# Side-chain changes in a minibinder against Desulfurella RuvC

The target was RuvC from Desulfurella, a crossover junction endodeoxyribonuclease of the family that cleaves Holliday junctions in DNA.

Target sequence: MKNLIILGIDPGSKTTAFGIVDCLNKTFYYDFVRLQNIKNFDDKIHAVFTKTQEVIENYDISEVAIEDVFYSVNIKSSLKLSEIKGAILAAVKNAHINIVHYSTREIKQAISGYGAASKAQLKFIVEKILNTKLDKLPLDVSDAISIALAHCSYKHTTSRIN

Starting binder, 72 residues: SDAEEENRRRRKEELRELYGRMAEEIRRKIAENEAKARAGIDPARHRRRARSLRRDLRLLFANGELVLELVQ

Folding the sequences together gives this model.
């Protein structure tokens, strides 16, 4: 069977997280980059770009799934997050990997069947799927794994429907 | 192993229990919106909300089965 290895990315200005899921063999990995202590924002952009390249090189990534930027009433925070997402997209496209974007609702619906599921419900489902506890990891790691699993689920559904 | 199979079965049962609780919450919200519509409180809006929730309930069960297939 051909491997289907999905990289899920949760962009964040404090931490950007990576969830790697082999949809067929049902193994998972994670990584993250802490940006909070990097003073210069241009250096945060470089760190995110570089880390994204490293993750892609370390795993045989088939496709990338990324969550839409969270809307905020604070325009400055929204712009910073969009710039971080832009750096991620550039690193992924430089590697010639297809990207799929998901809303928060789409991710929740894929994992739980319910687009308004609580964060606690979603985390519980992910932990049971992966047979692991995620409480001791950076908060964004659980979200990045969820994004990858959601894409696995959507690809599985599309394949079965034809 | 037998221990791994029992663990997988337990995790699936915990997920089914969660889906049952989520279904109960959705049904409660449907009842609330239908009651408001019957009481004449913005009835068109509440009927639309109830229809949306009924669609969510159907998707919960369909997608729940797909999620159970992902359990390691």
């Amino acid at each position: 069977m051909k491997n289907l290895i999905i990289l899920g990315i949760d962009p964040g200005s404090k931490t950007t997280a990576f969830g790697i899921v082999d949809c067929l063999n049902k193994t998972f990995y994670y990584d993250f980059v802490r940006l909070q202590n990097i003073k210069n924002f241009d250096d945060k952009i470089h760190a995110v770009f570089t880390k994204t390249q490293e993750v892609i090189e370390n795993y045989d990534i088939s496709e990338v799934a990324i969550e839409d930027v969270f809307y905020s009433v604070n325009i400055k925070s929204s712009l910073k997050l969009s710039e971080i997402k832009g750096a991620i997209l550039a690193a992924v496209k430089n590697a010639h990997i297809n990207i799929v974007h998901y809303s928060t609702r789409e991710i929740k619906q894929a994992i739980s069947g319910y687009g308004a599921a609580s964060k606690a419900q979603l985390k519980f489902i992910v932990e049971k799927i992966l047979n692991t506890k995620l409480d001791k990891l950076p908060l964004d790691v659980s979200d990045a794994i969820s994004i990858a699993l959601a894409h696995c689920s959507y690809k599985h559904t599309t394949s079965r429907i034809n | 192993s037998d221990a791994e199979e029992e663990n997988r079965r337990r995790r699936k049962e915990e997920l089914r229990e969660l889906y049952g609780r989520m279904a109960e919450e959705i049904r409660r919200k449907i009842a609330e919106n239908e009651a408001k519509a019957r009481a004449g409180i913005d009835p068109a809006r509440h009927r639309r909300r109830a229809r949306s929730l009924r669609r969510d309930l159907r998707l919960l069960f369909a997608n729940g089965e797909l999620v159970l297939e992902l359990v390691q």

The site was largely helical. Binder helix 1 lay along target Phe124, Ile125 and Lys128 and reached the loop bearing Tyr114, while helix 2 ran past target Arg105, Gly113, Ile129 and Arg160. All structures and binding outcomes described here were computed, not measured. Each variant carried mutations in the binder and was compared with the current lead, initially the starting design.

## 1. N7P/E69M

With N7P/E69M, the modelled interface deteriorated. Binder Glu69 had formed a salt bridge with target Arg160, whereas neutral Met69 rested on target His156 and made a backbone hydrogen bond to Lys26. Proline removed a marginal contact with target Asn131 and may have strained helix 1.

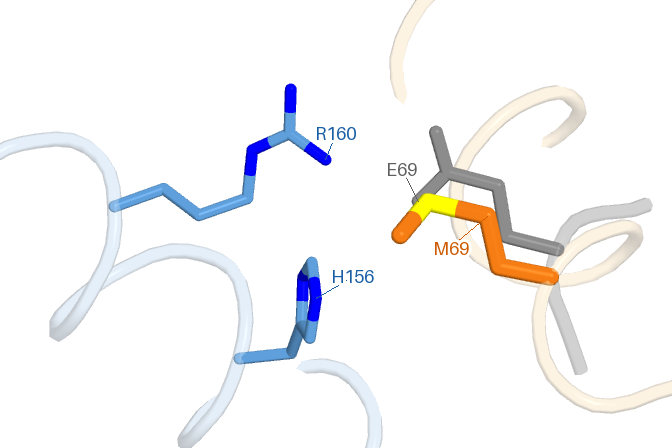
E69M near target His156 and Arg160, with the old side chain gray, the new one orange and target residues blue. Only one of the repeated predictions is pictured each time, with dashes for its possible hydrogen bonds; the description keeps to bonds found in a majority of the models.

## 2. E14R/Y19D

E14R/Y19D was expected to reduce affinity sharply, and no reliable binding arrangement emerged. Binder Glu14 had paired with target Lys128, which arginine would probably repel. Aspartate at 19 also replaced an aromatic ring that had leaned on target Ser112.

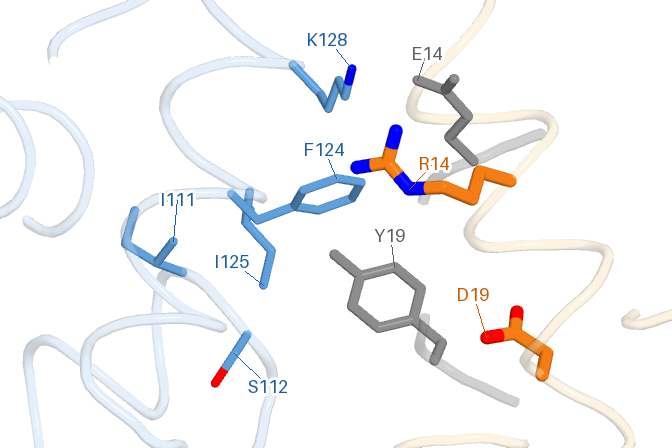
E14R/Y19D laid onto the earlier design's pose, with target Ser112, Phe124, Ile125 and Lys128.

## 3. L18H/L60V

L18H/L60V improved the modelled interface and became the current lead. Binder His18 kept leucine's contacts with target Phe124 and Ile125 and added a hydrogen bond to the Gln121 backbone, which leucine's side chain cannot make. Val60 gave up a backbone hydrogen bond with target Gly113 but reached Tyr114. Either mutation could have supplied the gain.

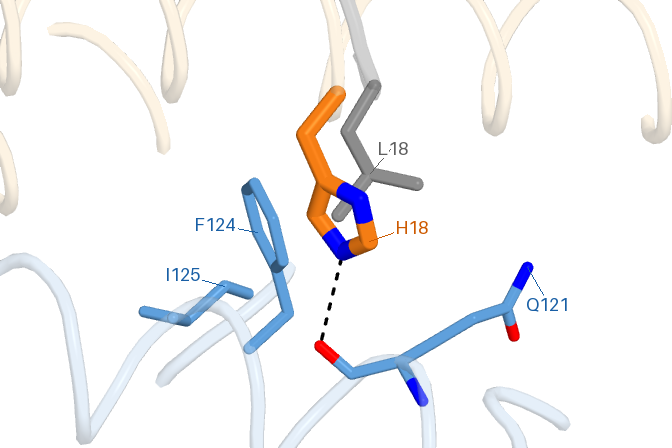
L18H beside target Gln121, Phe124 and Ile125.

## 4. E14D/L59N

E14D/L59N was expected to enhance affinity and was carried forward. The shorter binder Asp14 preserved the salt bridge with target Lys128 and also met Phe124, suggesting a closer fit. Asn59 stayed against target Gly113 but lost leucine's contact with Gln109.

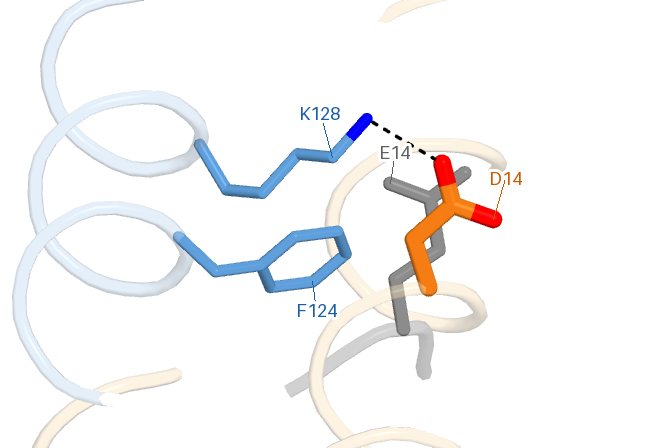
E14D with target Phe124 and Lys128.

## 5. L15Y/H18D

Under L15Y/H18D the modelled interface deteriorated severely, leaving the binder's placement uncertain. Binder Leu15 and His18 had both covered target Ile125. Tyrosine may have been too bulky there, and aspartate would have brought a charge against a nonpolar patch.

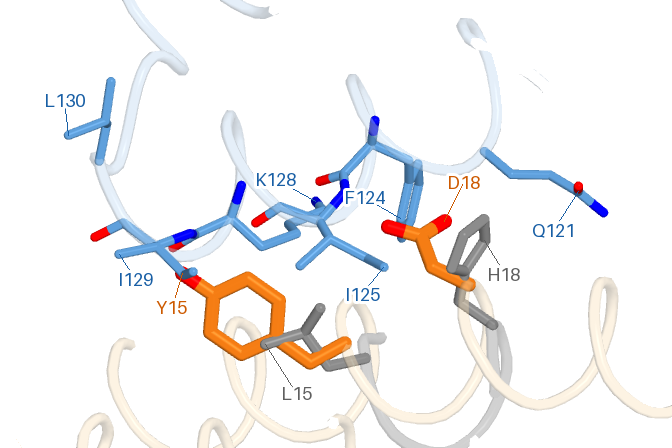
L15Y/H18D superimposed on the earlier design's pose, near target Gln121, Phe124, Ile125 and Lys128.

## 6. H18Q/D56V

Affinity was expected to fall with H18Q/D56V. Binder Gln18 touched only target Phe124, losing histidine's hydrogen bond to Gln121 and its contact with Ile125. Val56 remained on target Tyr114 but, being uncharged, could not keep the salt bridge with Arg105.

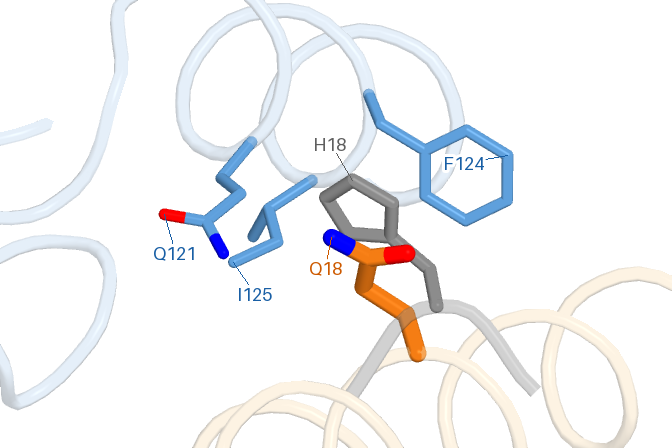
H18Q facing target Gln121, Phe124 and Ile125.

## 7. L15D/I26V

L15D/I26V was expected to reduce affinity greatly, and the complex could not be modelled with confidence. Binder Leu15 had sat against target Ile125 and Lys128, where burying a carboxylate would probably be costly. Valine also shortened the side chain at 26, which had rested on target Tyr114.

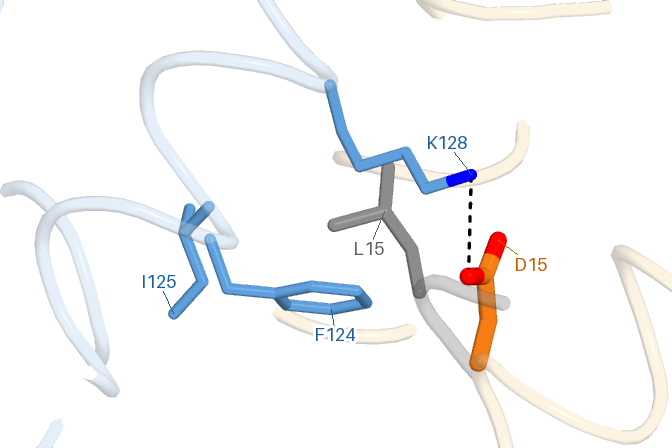
L15D among target Phe124, Ile125 and Lys128.

## 8. H18F/V71M

The modelled interface deteriorated with H18F/V71M. Binder Phe18 covered target Gln121, Phe124 and Ile125 as histidine had, but offered no hydrogen bond, suggesting that a ring alone was not enough. Met71, like the valine before it, only grazed target Lys128.

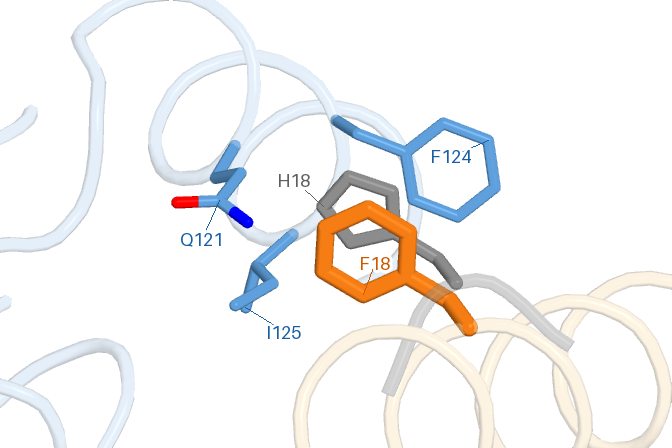
H18F against target Gln121, Phe124 and Ile125.

## 9. H18F/N59F

For H18F/N59F, the expected reduction in affinity was large. Binder Phe18 again lacked the hydrogen bond to target Gln121. Asn59 had fitted against target Gly113, but Phe59 merely brushed that residue and Gln109, and binder Val60 lost contact with target Tyr114. The steeper decline than in variant 8 suggested that a bulky ring at 59 fitted this loop poorly.

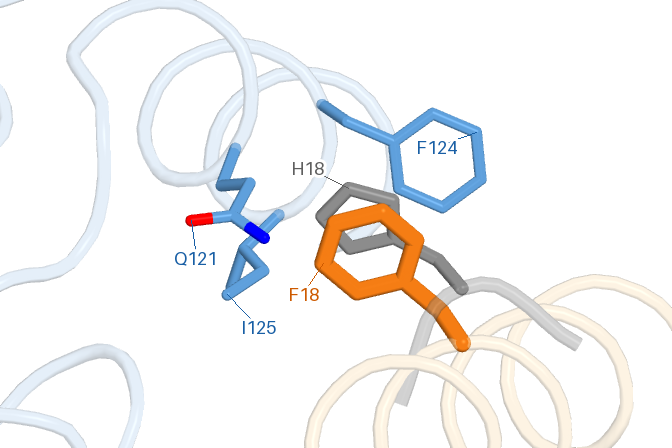
H18F in the H18F/N59F variant, with target Gln121, Phe124 and Ile125.

## 10. R11W/E25M

R11W/E25M made the modelled interface deteriorate markedly. Binder Arg11 had lain along target Lys128 and hydrogen-bonded to its backbone, whereas Trp11 touched only Asn131. Met25 stayed on target Tyr114 but lacked glutamate's hydrogen bonds to Tyr114 and Gln121. Both helix 1 positions thus lost polar anchors.

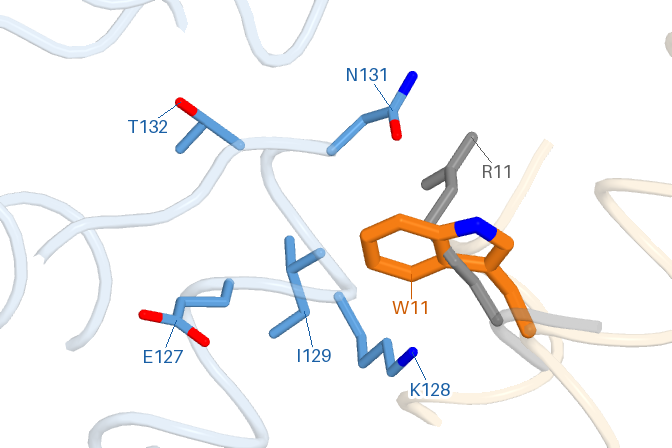
R11W near target Lys128, Ile129 and Asn131.

## 11. R11K/L15M

Although chemically conservative, R11K/L15M was expected to reduce affinity substantially. Binder Lys11 hydrogen-bonded to target Asn131 but no longer engaged Lys128, and Met15 exchanged target Ile125 for Phe124. Binder Asp14 also lost its packing contacts, suggesting that this stretch of helix sat less snugly.

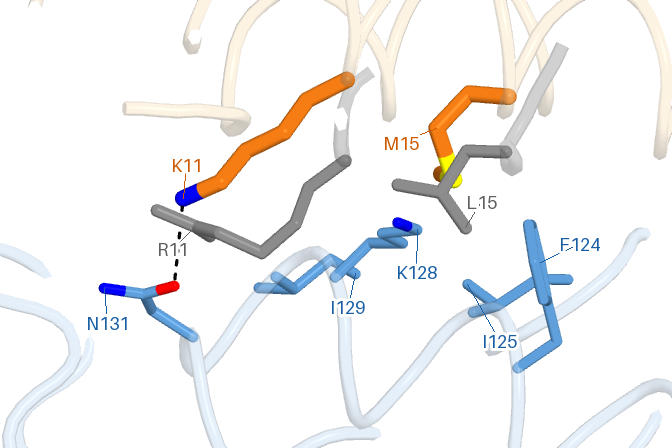
R11K/L15M with target Phe124, Ile125, Lys128 and Asn131.

## 12. R11L/Y19F

R11L/Y19F left the modelled interface essentially unchanged and was not adopted. Binder Leu11 lost the hydrogen bond to target Lys128 but still lay against Lys128 and Asn131. Phe19 kept tyrosine's contacts with target Ser112 and Ile125, without its bond to the Ile111 backbone. Packing therefore appeared to matter more than hydrogen bonding at these positions.

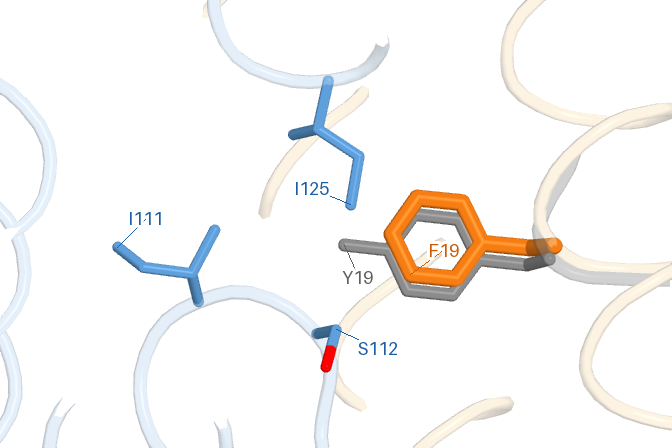
Y19F beside target Ile111, Ser112 and Ile125.

## 13. H18L/V60L

H18L/V60L, which restored both starting leucines, was expected to reduce affinity. Binder Leu18 gave up the hydrogen bond to target Gln121, and Leu60 regained its backbone bond with target Gly113 while leaving Tyr114. This mirrored variant 3, again without separating the two effects.

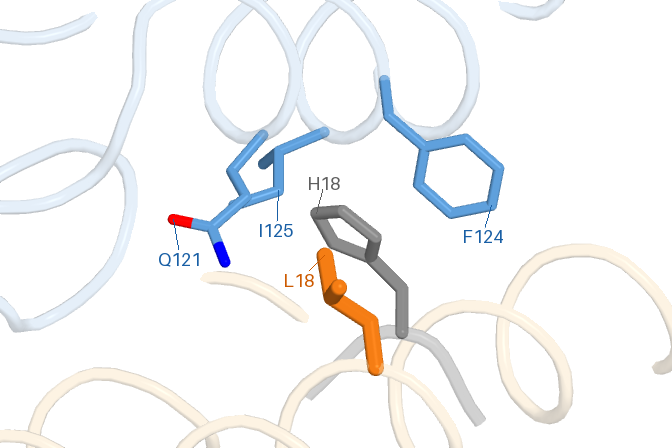
H18L with target Gln121, Phe124 and Ile125.

## 14. E13A/L70Q

The modelled interface improved with E13A/L70Q, which became the current lead. Binder residue 70 moved from target Ile129 to His156, a more polar neighbour that may suit glutamine, and binder Gln72 gained a hydrogen bond to the backbone of target Leu24. Position 13 had no lasting target contact before or after, though alanine may have stabilized the helix.

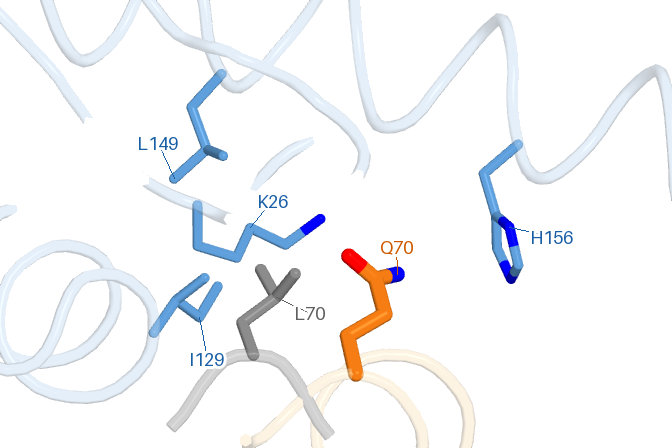
L70Q among target Lys26, Ile129, Leu149 and His156.

## 15. R11H/L15F

A large loss of affinity was expected from R11H/L15F. Binder His11 scarcely reached target Lys128 and lost arginine's hydrogen bonds to that residue and Asn131. Phe15 kept contact with target Lys128 but not Ile125, and binder Asp14 again lost its packing. The rings apparently fitted less well than the aliphatic chains they replaced.

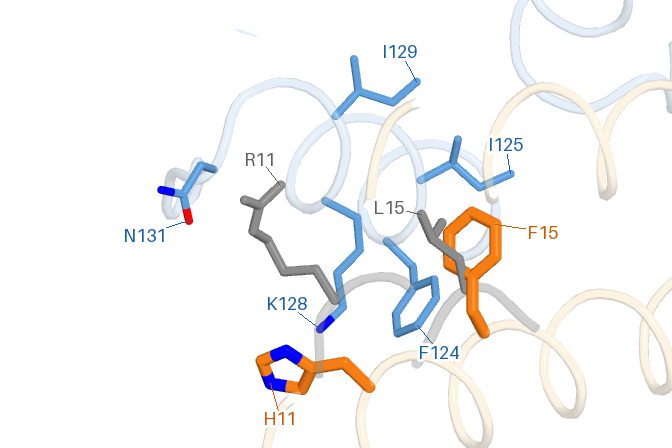
R11H/L15F near target Phe124, Ile125, Lys128 and Asn131.

## 16. V60M/N63V

With V60M/N63V, expected affinity stayed about level, and the current lead was retained. Binder Met60 met target Tyr114 as valine had. Val63 still lay against target Ser112 and Gly113, so asparagine's hydrogen bond to the Ala110 backbone seemed dispensable, or was offset by new contacts from binder Leu66 and Gln70.

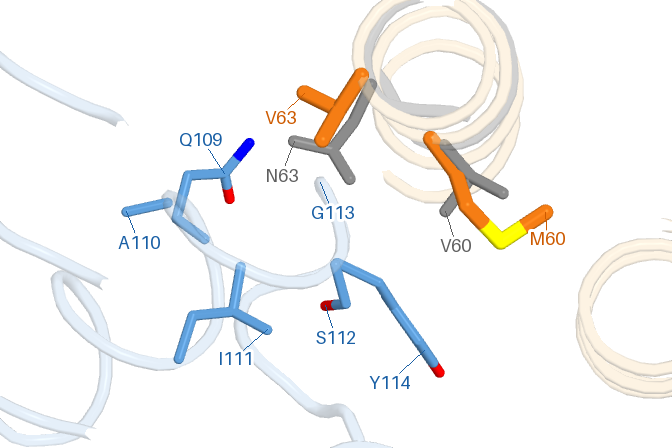
V60M/N63V along target Ala110, Ser112, Gly113 and Tyr114.

## 17. R11Q/L15Q

R11Q/L15Q caused the modelled interface to deteriorate drastically, with no dependable docking position. Glutamine at binder position 15 would have put a polar amide where leucine covered target Ile125. At 11, it may not have reproduced arginine's contacts with target Lys128 and Asn131.

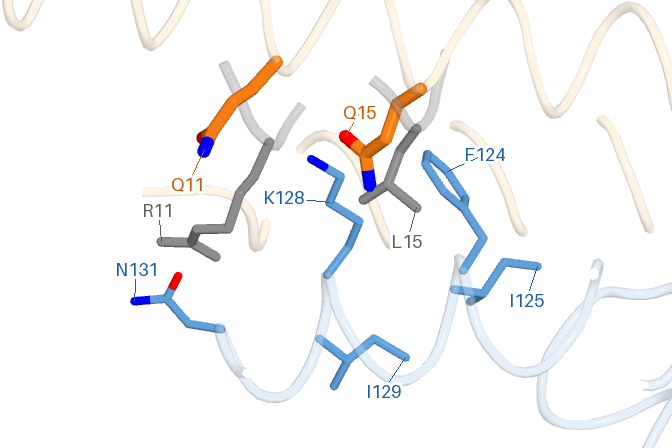
R11Q/L15Q with target Ile125, Lys128 and Asn131.

## 18. E25P/D56E

E25P/D56E was expected to reduce affinity steeply. Proline removed binder Glu25's hydrogen bond to target Gln121 and probably distorted helix 1, since binder Lys29 also lost its bond to target Tyr114. The longer Glu56 kept aspartate's charge and its contact with target Tyr114, but not the salt bridge with Arg105.

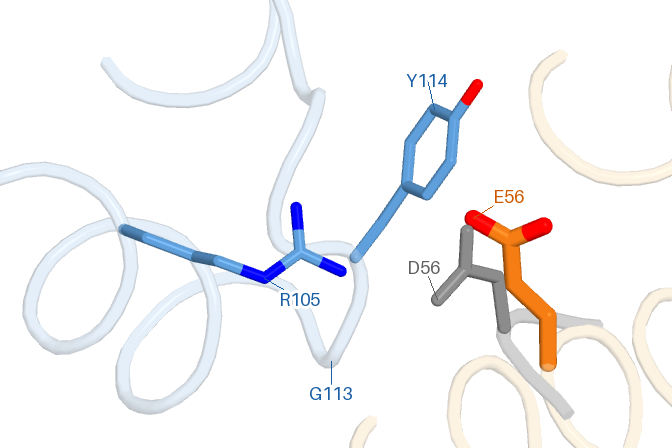
D56E near target Arg105, Gly113 and Tyr114.

## The best design and what the target favors

Variant 14 was the best overall, combining E13A/E14D/L18H/L59N/L60V/L70Q. Its interface was predicted with confidence and was greatly improved over the start.

Final binder: SDAEEENRRRRKADLREHYGRMAEEIRRKIAENEAKARAGIDPARHRRRARSLRRDLRNVFANGELVLEQVQ

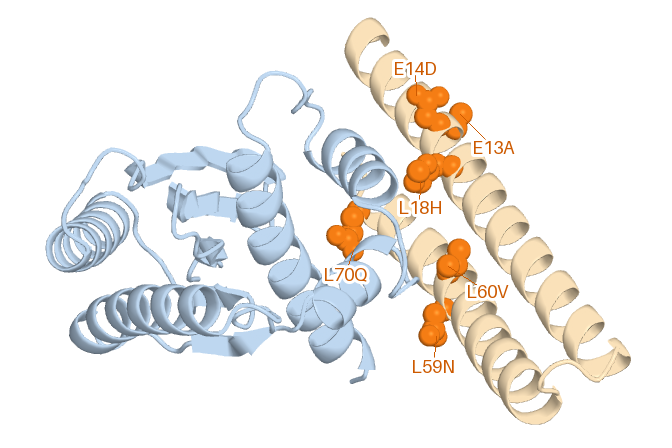
The final complex, with the target pale blue, the binder pale orange and side chains that differ from the start as orange spheres.

Because mutations came in pairs, individual preferences remain inferences. On binder helix 1, the predictions favored leucine at 15 against target Ile125, and histidine at 18, which both covered the Phe124/Ile125 patch and hydrogen-bonded to the Gln121 backbone. Every variant that altered either residue fared worse. They also favored a short acid at 14 to pair with target Lys128, arginine or leucine at 11 to lie along it, an aromatic ring at 19, and glutamate at 25 toward target Gln121.

On binder helix 2, the predictions favored aspartate at 56 for target Arg105, a compact asparagine at 59 against Gly113, valine or methionine at 60 against Tyr114, and glutamine at 70 beside His156. Glutamate at 69, facing target Arg160, also appeared worth keeping. They disfavored proline within helix 1, bulky rings at binder positions 11, 15 and 59, acids at 15, 18 and 19, and a positive charge at 14.